The target is the tRNA threonylcarbamoyladenosine biosynthesis protein TsaE from Desulfobacterales.

Target sequence: MNAGSSNRPGAFEREFLTRSANQTMALGYALGSALKRPLALFLFGDLGSGKTAFVQGLAPGLGVPGTVAVTSPTYTLVNEYPGRLPLFHVDLYRLPSPADPDEIGLLEIFEENGIVAVEWAERLHAGDLPTCRLDLFFTVTGDSTRSIRIIAYGLDLPDLLKDIDV

Starting nanobody binder, numbered sequentially along the chain: QVQLQESGGGLVQAGGSLRLSCAAAGRTSDIYIVGWFRQAPGKEREFVGTMDTRTDFTYYADSVKGRFIISRDNAKNTVYLQMNSLKPEDTAVYYCAASKRFFTSESKVDYWGQGTQVTVSS

Co-folded model of the target and the binder:
């Protein structure tokens, strides 16, 4: 008989349907407002699937002033925003697959006391992802509609996802 | 603990503007999210917009985005709804809403105002 937490292996998952970039941004805000501890978020999906809109909501949810422009750091690799928890916005689009997270300094960013949002997380090998994390899968389902599937790995993260209401 | 008082409602012609105010009274400032709902005759109450008073982040329903602007005056604990380019369809009782949690639905609202009537004539 397994004792302890053996009945919660792997992940808790929730799907969110949005009908506009505005709603995808609101989902990001809701999640950012609920995050209380450092965490890495890995964003998967094609160009135009809503990843950056999500991060644009995540930032003010974490306390970044709403007047600060949040844009994908495609060429700079990482942008840092001060907030209630600092936000490290990472974009791996230009890197080869698989990218080595240690060689690009990503491992040090994961050790910071902040939220790390990684766009184009497909560039990373699955074995390099932290064991406690959120994986977000963005799928285009129509002209303005999206599916955002969020998978939580780690204690306390499933409860976080259950309370989000957008 | 927290009381919300709307003001500024009234009669306005289509195309006109009106500004609603929501003054908060009470103690602690752990209520950070303030927003607006409205209820037209014969309809369910619907979300209009919300603001995080810590960051000034705003979010609006699609039906009002670009016409309505939420702002605030921290010195007075007051949030405003500037309604521009008003249409007869905007006729409703407008309610101020507040919460410690982000909301776009009634289920997350902790405190409600009493409502103020806005009537837009053609």
């Amino acid at each position: 008989m397994n004792a302890g937490s053996s009945n919660r292996p792997g992940a808790f998952e929730r799907e969110f349907l949005t009908r506009s970039a505005n709603q995808t941004m609101a989902l990001g805000y809701a999640l950012g407002s609920a995050l209380k501890r450092p965490l890495a978020l890995f964003l998967f999906g094609d160009l135009g699937s809503g990843k950056t809109a999500f991060v644009q909501g995540l930032a003010p949810g974490l306390g970044v002033p709403g007047t600060v422009a949040v844009t994908s750091p495609t060429y700079t690799l990482v942008n840092e925003y001060p907030g209630r928890l600092p936000l490290f916005h990472v974009d791996l689009y230009r890197l080869p697959s698989p990218a080595d997270p240690d060689e690009i300094g990503l491992l040090e960013i994961f050790e910071e006391n902040g939220i790390v949002a990684v766009e184009w997380a497909e560039r990373l090998h699955a074995g390099d992802l932290p064991t406690c994390r959120l994986d977000l899968f963005f799928t285009v389902t129509g002209d303005s509609t999206r599916s955002i599937r969020i998978i939580a790995y780690g204690l306390d993260l499933p409860d976080l996802l259950k309370d989000i209401d957008v | 603990q927290v009381q919300l008082q709307e003001s500024g409602g009234g009669l306005v012609q289509a195309g006109g503007s009106l500004r609603l105010s929501c003054a908060a009274a009470g103690r602690t400032s752990d209520i950070y999210i303030v927003g607006w709902f409205r209820q037209a005759p014969g309809k369910e109450r619907e979300f209009v917009g919300t603001m995080d008073t810590r960051t000034d982040f705003t979010y609006y329903a699609d039906s009002v985005k670009g016409r309505f602007i939420i702002s605030r005056d921290n010195a007075k604990n007051t949030v405003y709804l500037q309604m521009n380019s008003l249409k007869p369809e905007d006729t409703a009782v407008y309610y101020c809403a507040a919460s410690k949690r982000f909301f776009t639905s009634e289920s997350k609202v902790d405190y409600w105002g009493q409502g103020t009537q806005v009537t837009v004539s053609s």

All structures and binding changes here are computed predictions, not experimental observations.

Problem: Compared with the starting design, does Asp52→Gln/Phe57→Val/Tyr59→Phe improve predicted binding?

Solution: No, it declines, and the candidate cannot be placed reliably. Originally, Asp52 hydrogen-bonds to target Tyr29, Phe57 rests against target Met25, Tyr29 and Pro60, and Tyr59 against target Asn22 and Ala26. Valine probably covers that hydrophobic patch poorly, though any of the mutations could be responsible.

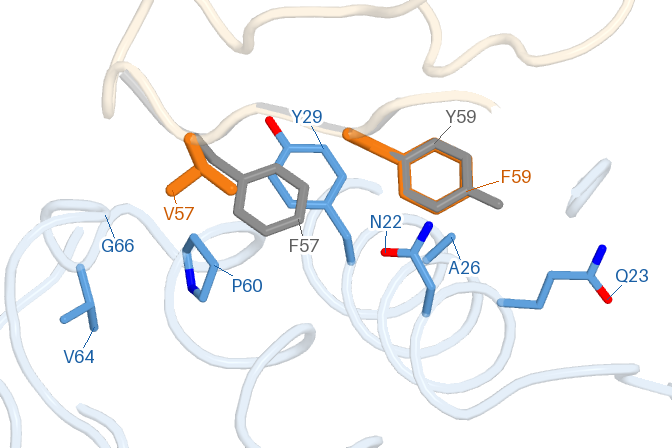
Tyr59→Phe and Phe57→Val on the earlier pose, with old side chains gray, new ones orange, and target residues including Asn22, Tyr29 and Pro60 blue. These views use one predicted model apiece and draw its polar contacts as dashes; the text follows the consensus of the predictions, so the two can differ.

Problem: Should I worry that Ile31→Thr/Thr55→Arg/Lys108→Ala might wreck binding?

Solution: No, predicted binding hardly changes. Position 31 makes no lasting contact. Arg55 gives up threonine's contacts with target Gly63 and Gly66 and nears the like-charged target Arg84. Ala108 keeps touching target Asp165, while binder Arg101 replaces lysine's hydrogen bond to the target Asp163 backbone, perhaps compensating.

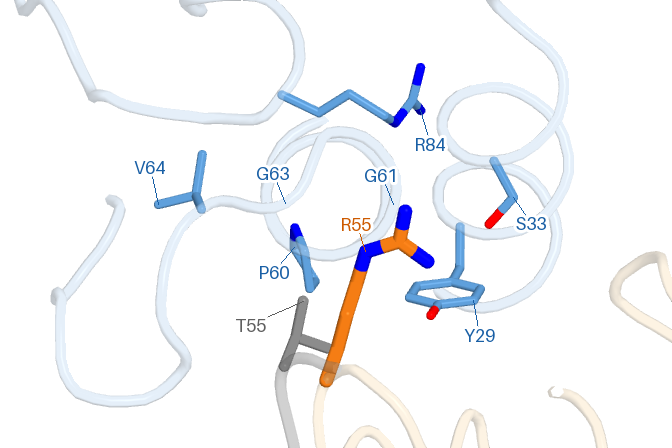
Thr55→Arg near target Gly63, Val64 and Arg84.

Problem: After Phe57→Pro/Phe102→His/Ser107→Asp, does the binder hold the target more or less avidly?

Solution: Less avidly, the model suggests, with no dependable pose. Both phenylalanines lay against target Tyr29, and Ser107 hydrogen-bonded to target Asp165. Lost hydrophobic surface and repulsion between aspartates are both plausible causes.

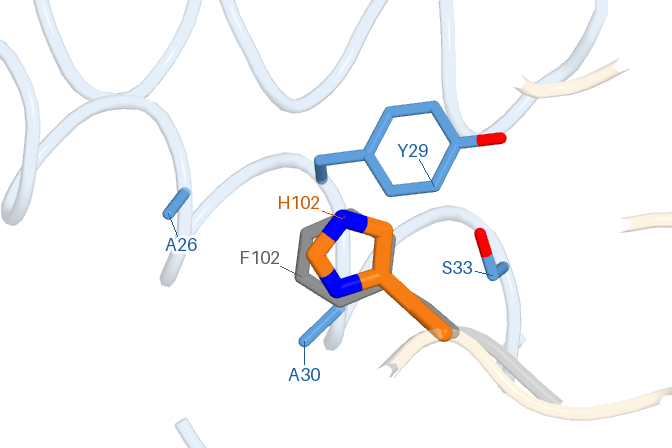
Phe102→His on the earlier pose, beside target Ala26, Tyr29 and Ala30.

Problem: Would Ser105→Phe bind less well than the incumbent?

Solution: Yes, predicted binding is weaker and the pose uncertain. Ser105, in CDR3, hydrogen-bonded to target Asp165. Phenylalanine lacks that hydroxyl and may be too bulky and nonpolar beside the acid.

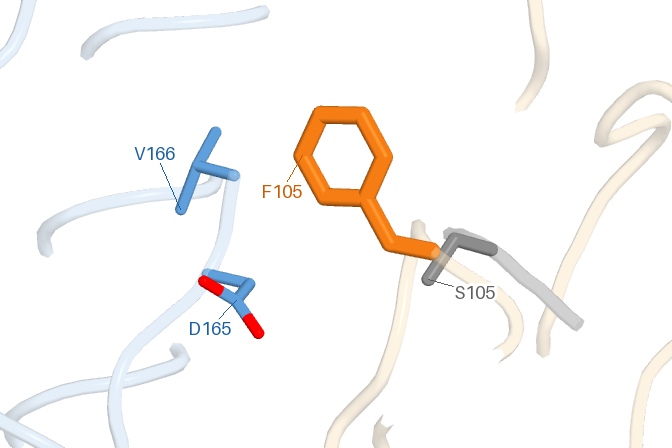
Ser105→Phe beside target Asp165 and Val166.

Problem: Is Asp30→Ser/Ile31→Thr/Thr55→Gly predicted to bind more strongly?

Solution: No, it appears comparable. Positions 30 and 31 have no stable target contact before or after. Gly55 loses threonine's contacts, but neighboring Asp56 now hydrogen-bonds to the target Gly66 backbone, which may offset the loss.

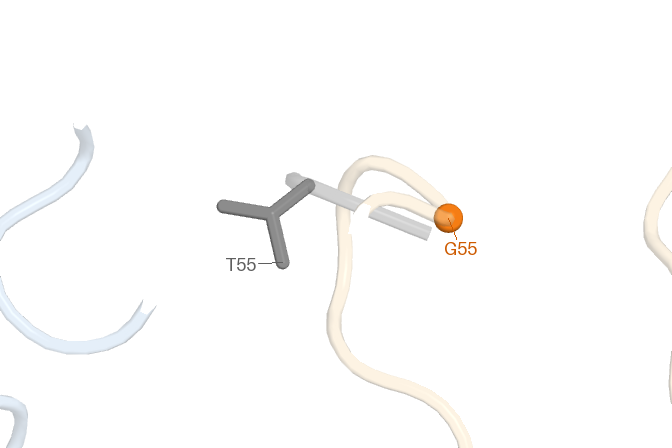
Thr55→Gly, with the old binder on the new pose and no target residue near enough to draw.

Problem: Does Asp52→Asn/Arg54→Gly/Thr104→Met improve on the incumbent's binding?

Solution: No, computed binding declines and no convincing pose emerges. Arg54 only grazed target Tyr29, as Thr104 did target Asp165 and Val166. Asp52 hydrogen-bonded to target Tyr29, so replacing its carboxylate is a suspect, though not tested alone.

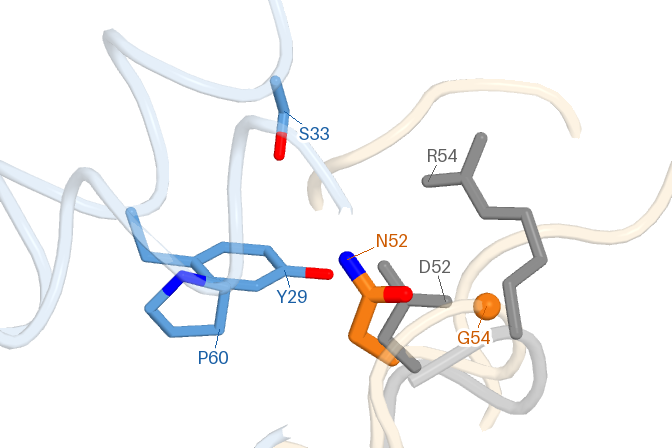
Asp52→Asn and Arg54→Gly on the earlier pose, near target Tyr29, Ser33 and Pro60.

Problem: Is there reason to fear that Tyr59→Gln/Thr104→Tyr/Lys108→Arg harms binding?

Solution: Yes, binding is predicted to worsen, and the placement is unreliable. Glutamine removes the ring that lay against target Asn22 and Ala26, and tyrosine may crowd target Asp165 and Val166. Arginine preserves lysine's positive charge beside target Asp165, making it a less obvious culprit.

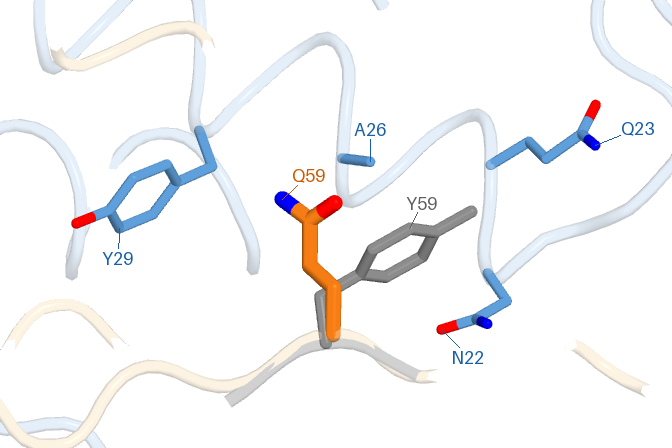
Tyr59→Gln on the earlier pose, near target Asn22 and Ala26.

Problem: Does Ile33→Val/Phe57→Ile/Ser105→Glu make binding more or less avid?

Solution: Less avid, by prediction, with no settled pose. Ile33 only brushed target Tyr29. Isoleucine at 57 remains hydrophobic but lacks a flat ring to lay against that tyrosine, and Glu105 could repel target Asp165, serine's former partner. Their effects cannot be separated.

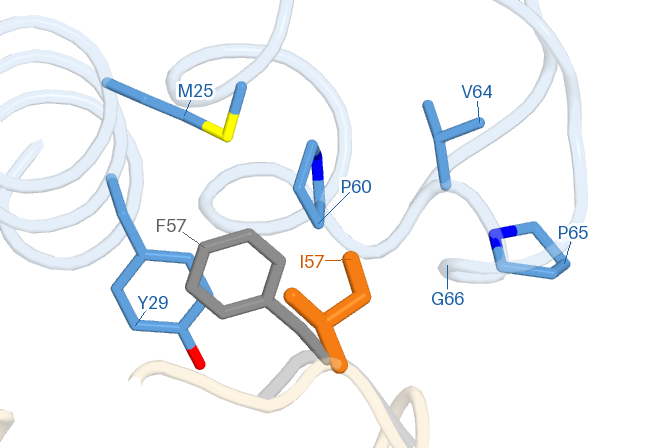
Phe57→Ile on the earlier pose, near target Met25, Tyr29 and Pro60.

Problem: Would Thr55→Leu/Phe57→Lys/Tyr59→Ser bind less well than the incumbent?

Solution: Yes, less well in the model, which cannot position it with confidence. Leucine replaces a threonine that touched target Gly63 and Gly66. Probably more important, CDR2 loses two rings that covered the target helix from Asn22 to Tyr29, and gains a charge at a hydrophobic patch.

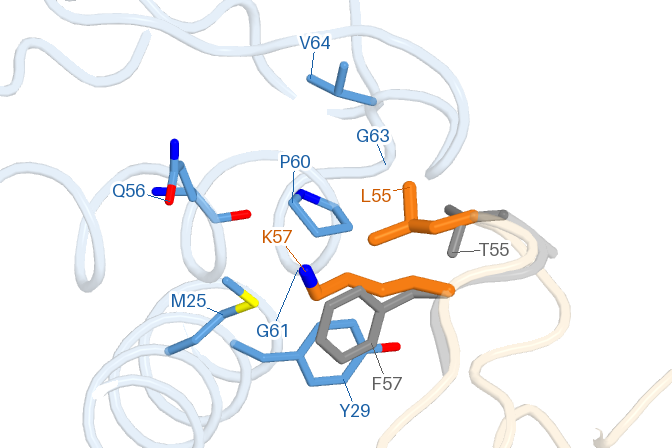
Thr55→Leu and Phe57→Lys on the earlier pose, near target Tyr29, Pro60 and Gly63.

Problem: Is Phe57→Trp/Phe103→Tyr/Lys108→Arg predicted to bind more strongly?

Solution: Yes, far more strongly, and it becomes the incumbent. Trp57 retains the contacts with target Met25, Tyr29 and Pro60, while position 103 still makes no consistent contact. Arg108 keeps lysine's interactions and adds a salt bridge to target Asp165, which loses its hydrogen bonds to binder Ser105 and Ser107. The salt bridge is a plausible source of the gain, but is not isolated.

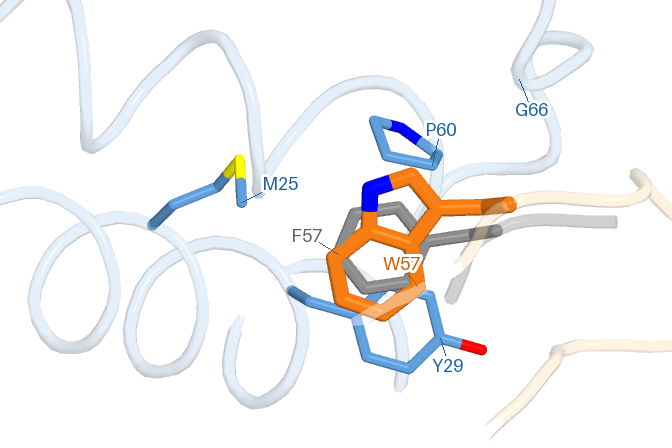
Phe57→Trp against target Met25, Tyr29 and Pro60.

Problem: Compared with the incumbent, does Phe102→Arg improve binding?

Solution: No, predicted binding falls sharply and the pose becomes uncertain. Phe102 lay against target Ala26 and Tyr29. This helix face apparently wants a nonpolar ring rather than a flexible, charged side chain.

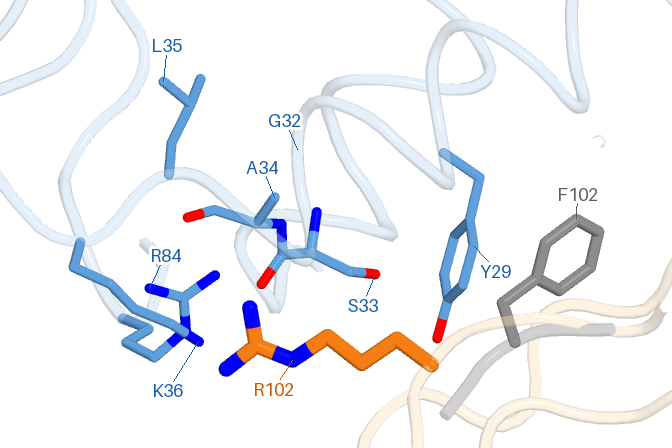
Phe102→Arg on the earlier pose, near target Tyr29, Ser33 and Lys36.

Problem: Should I be concerned that Ile33→Tyr will spoil binding?

Solution: No, it is expected to enhance it, and this candidate is carried forward. In the incumbent, Ile33 of CDR1 leans on target Tyr29. Tyrosine keeps that contact and adds a hydrogen bond to it, which likely helps. Binder Tyr59 also gains a hydrogen bond to the target Asn22 backbone, while Asp52 and Thr55 lose some packing.

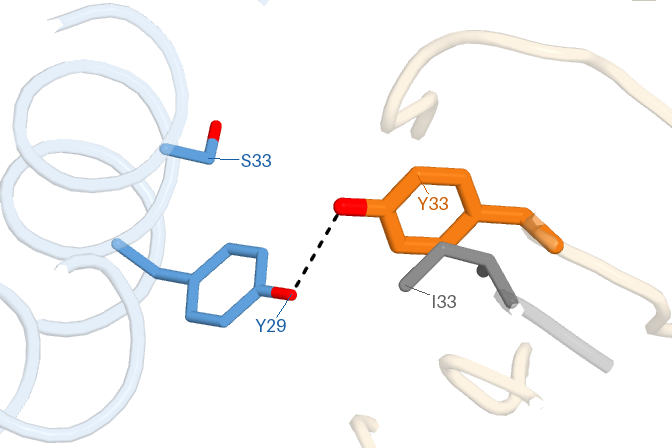
Ile33→Tyr beside target Tyr29 and Ser33.

Problem: After Trp57→Phe, is binding more or less avid?

Solution: Apparently neither; predicted binding looks unchanged, so the incumbent stays. Either ring contacts target Tyr29 and Pro60, suggesting that tryptophan's extra size adds little here.

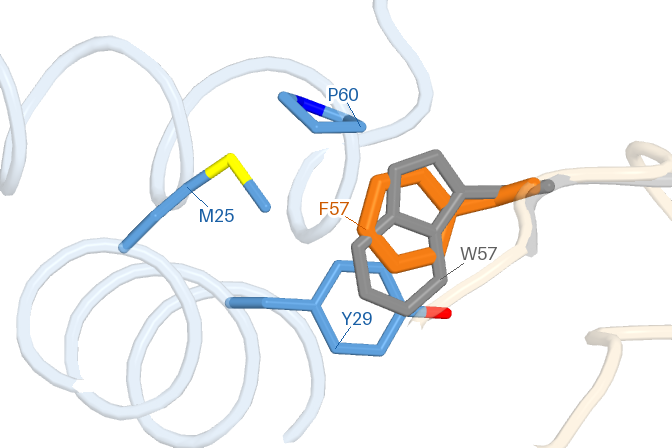
Trp57→Phe near target Met25, Tyr29 and Pro60.

Problem: Would Thr55→Gly/Trp57→Phe/Ser99→Asn bind less well than the incumbent?

Solution: No, it is predicted to bind better, and takes over as incumbent. Positions 55 and 99 make no persistent contact before or after, and Phe57 keeps tryptophan's partners. Binder Tyr103 now hydrogen-bonds to target Asp163 and lies against it and Asp165, while binder Tyr59 loses its hydrogen bond. Since Trp57→Phe alone was neutral, Gly55 or Asn99 may help indirectly by reshaping the loops.

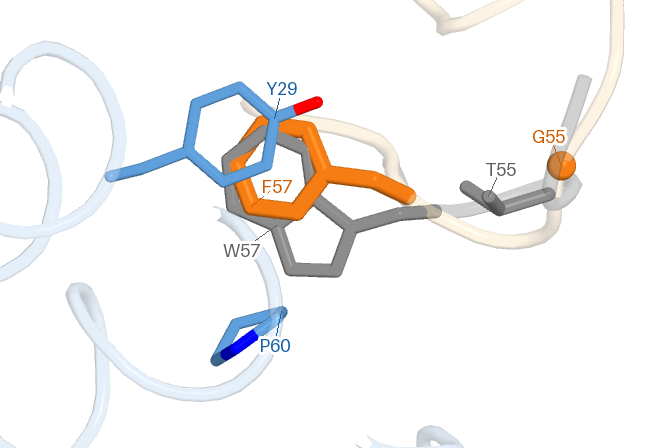
Trp57→Phe and Thr55→Gly near target Tyr29 and Pro60.

Problem: Is Tyr33→Ala/Thr53→Lys/Tyr103→Phe predicted to bind more strongly?

Solution: No, far more weakly, and without a credible pose. Thr53 had no regular target contact, but Ala33 removes the ring and hydroxyl that engaged target Tyr29, and Phe103 removes the hydroxyl available to target Asp163. Both losses may contribute.

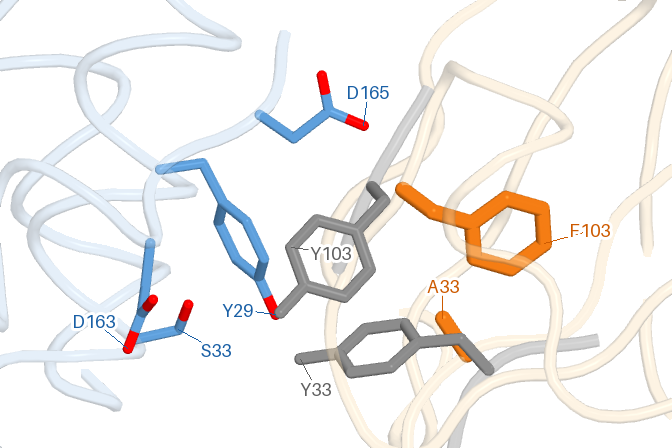
Tyr103→Phe and Tyr33→Ala with target Tyr29, Asp163 and Asp165.

The best design carries Ile33→Tyr/Thr55→Gly/Ser99→Asn/Phe103→Tyr/Lys108→Arg. It is predicted to bind far better than the start, with a confidently modelled interface.

Final sequence: QVQLQESGGGLVQAGGSLRLSCAAAGRTSDIYYVGWFRQAPGKEREFVGTMDTRGDFTYYADSVKGRFIISRDNAKNTVYLQMNSLKPEDTAVYYCAANKRFYTSESRVDYWGQGTQVTVSS

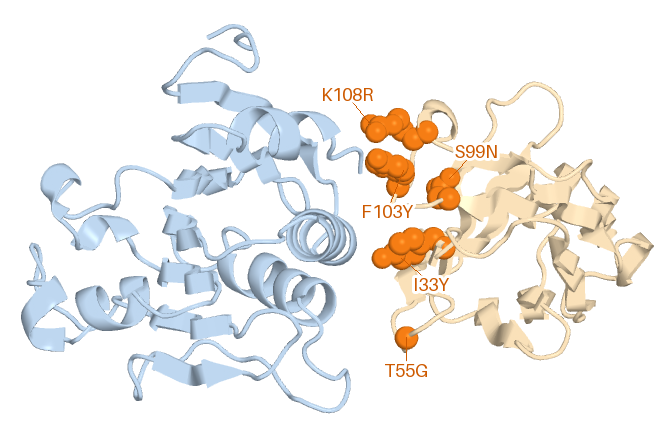
The final complex, with the target pale blue, the binder pale orange and side chains differing from the start as orange spheres.

The predictions favor aromatic side chains along the target's Asn22–Ala30 helix. Binder Tyr33 both packs against and hydrogen-bonds to target Tyr29, Phe102 covers target Ala26, Tyr29 and Ala30, and phenylalanine or tryptophan at 57 spans target Tyr29 and Pro60. Binder Tyr59 covers the helix near target Asn22, which hydrogen-bonds to framework Tyr60, Asp62 and Lys65.

At the target's acidic tail, the predictions favor positive charges and hydrogen-bond donors: binder Arg101 and Tyr103 engage target Asp163, and Arg108 forms salt bridges with both Asp163 and Asp165. Binder positions 30, 31 and 55 appear tolerant.

The model disfavors arginine at binder position 102 and phenylalanine at 105. On evidence from combined mutations only, it also argues against nonaromatic residues at 57 or 59, replacing Asp52, and acids at 105 or 107, facing target Asp165.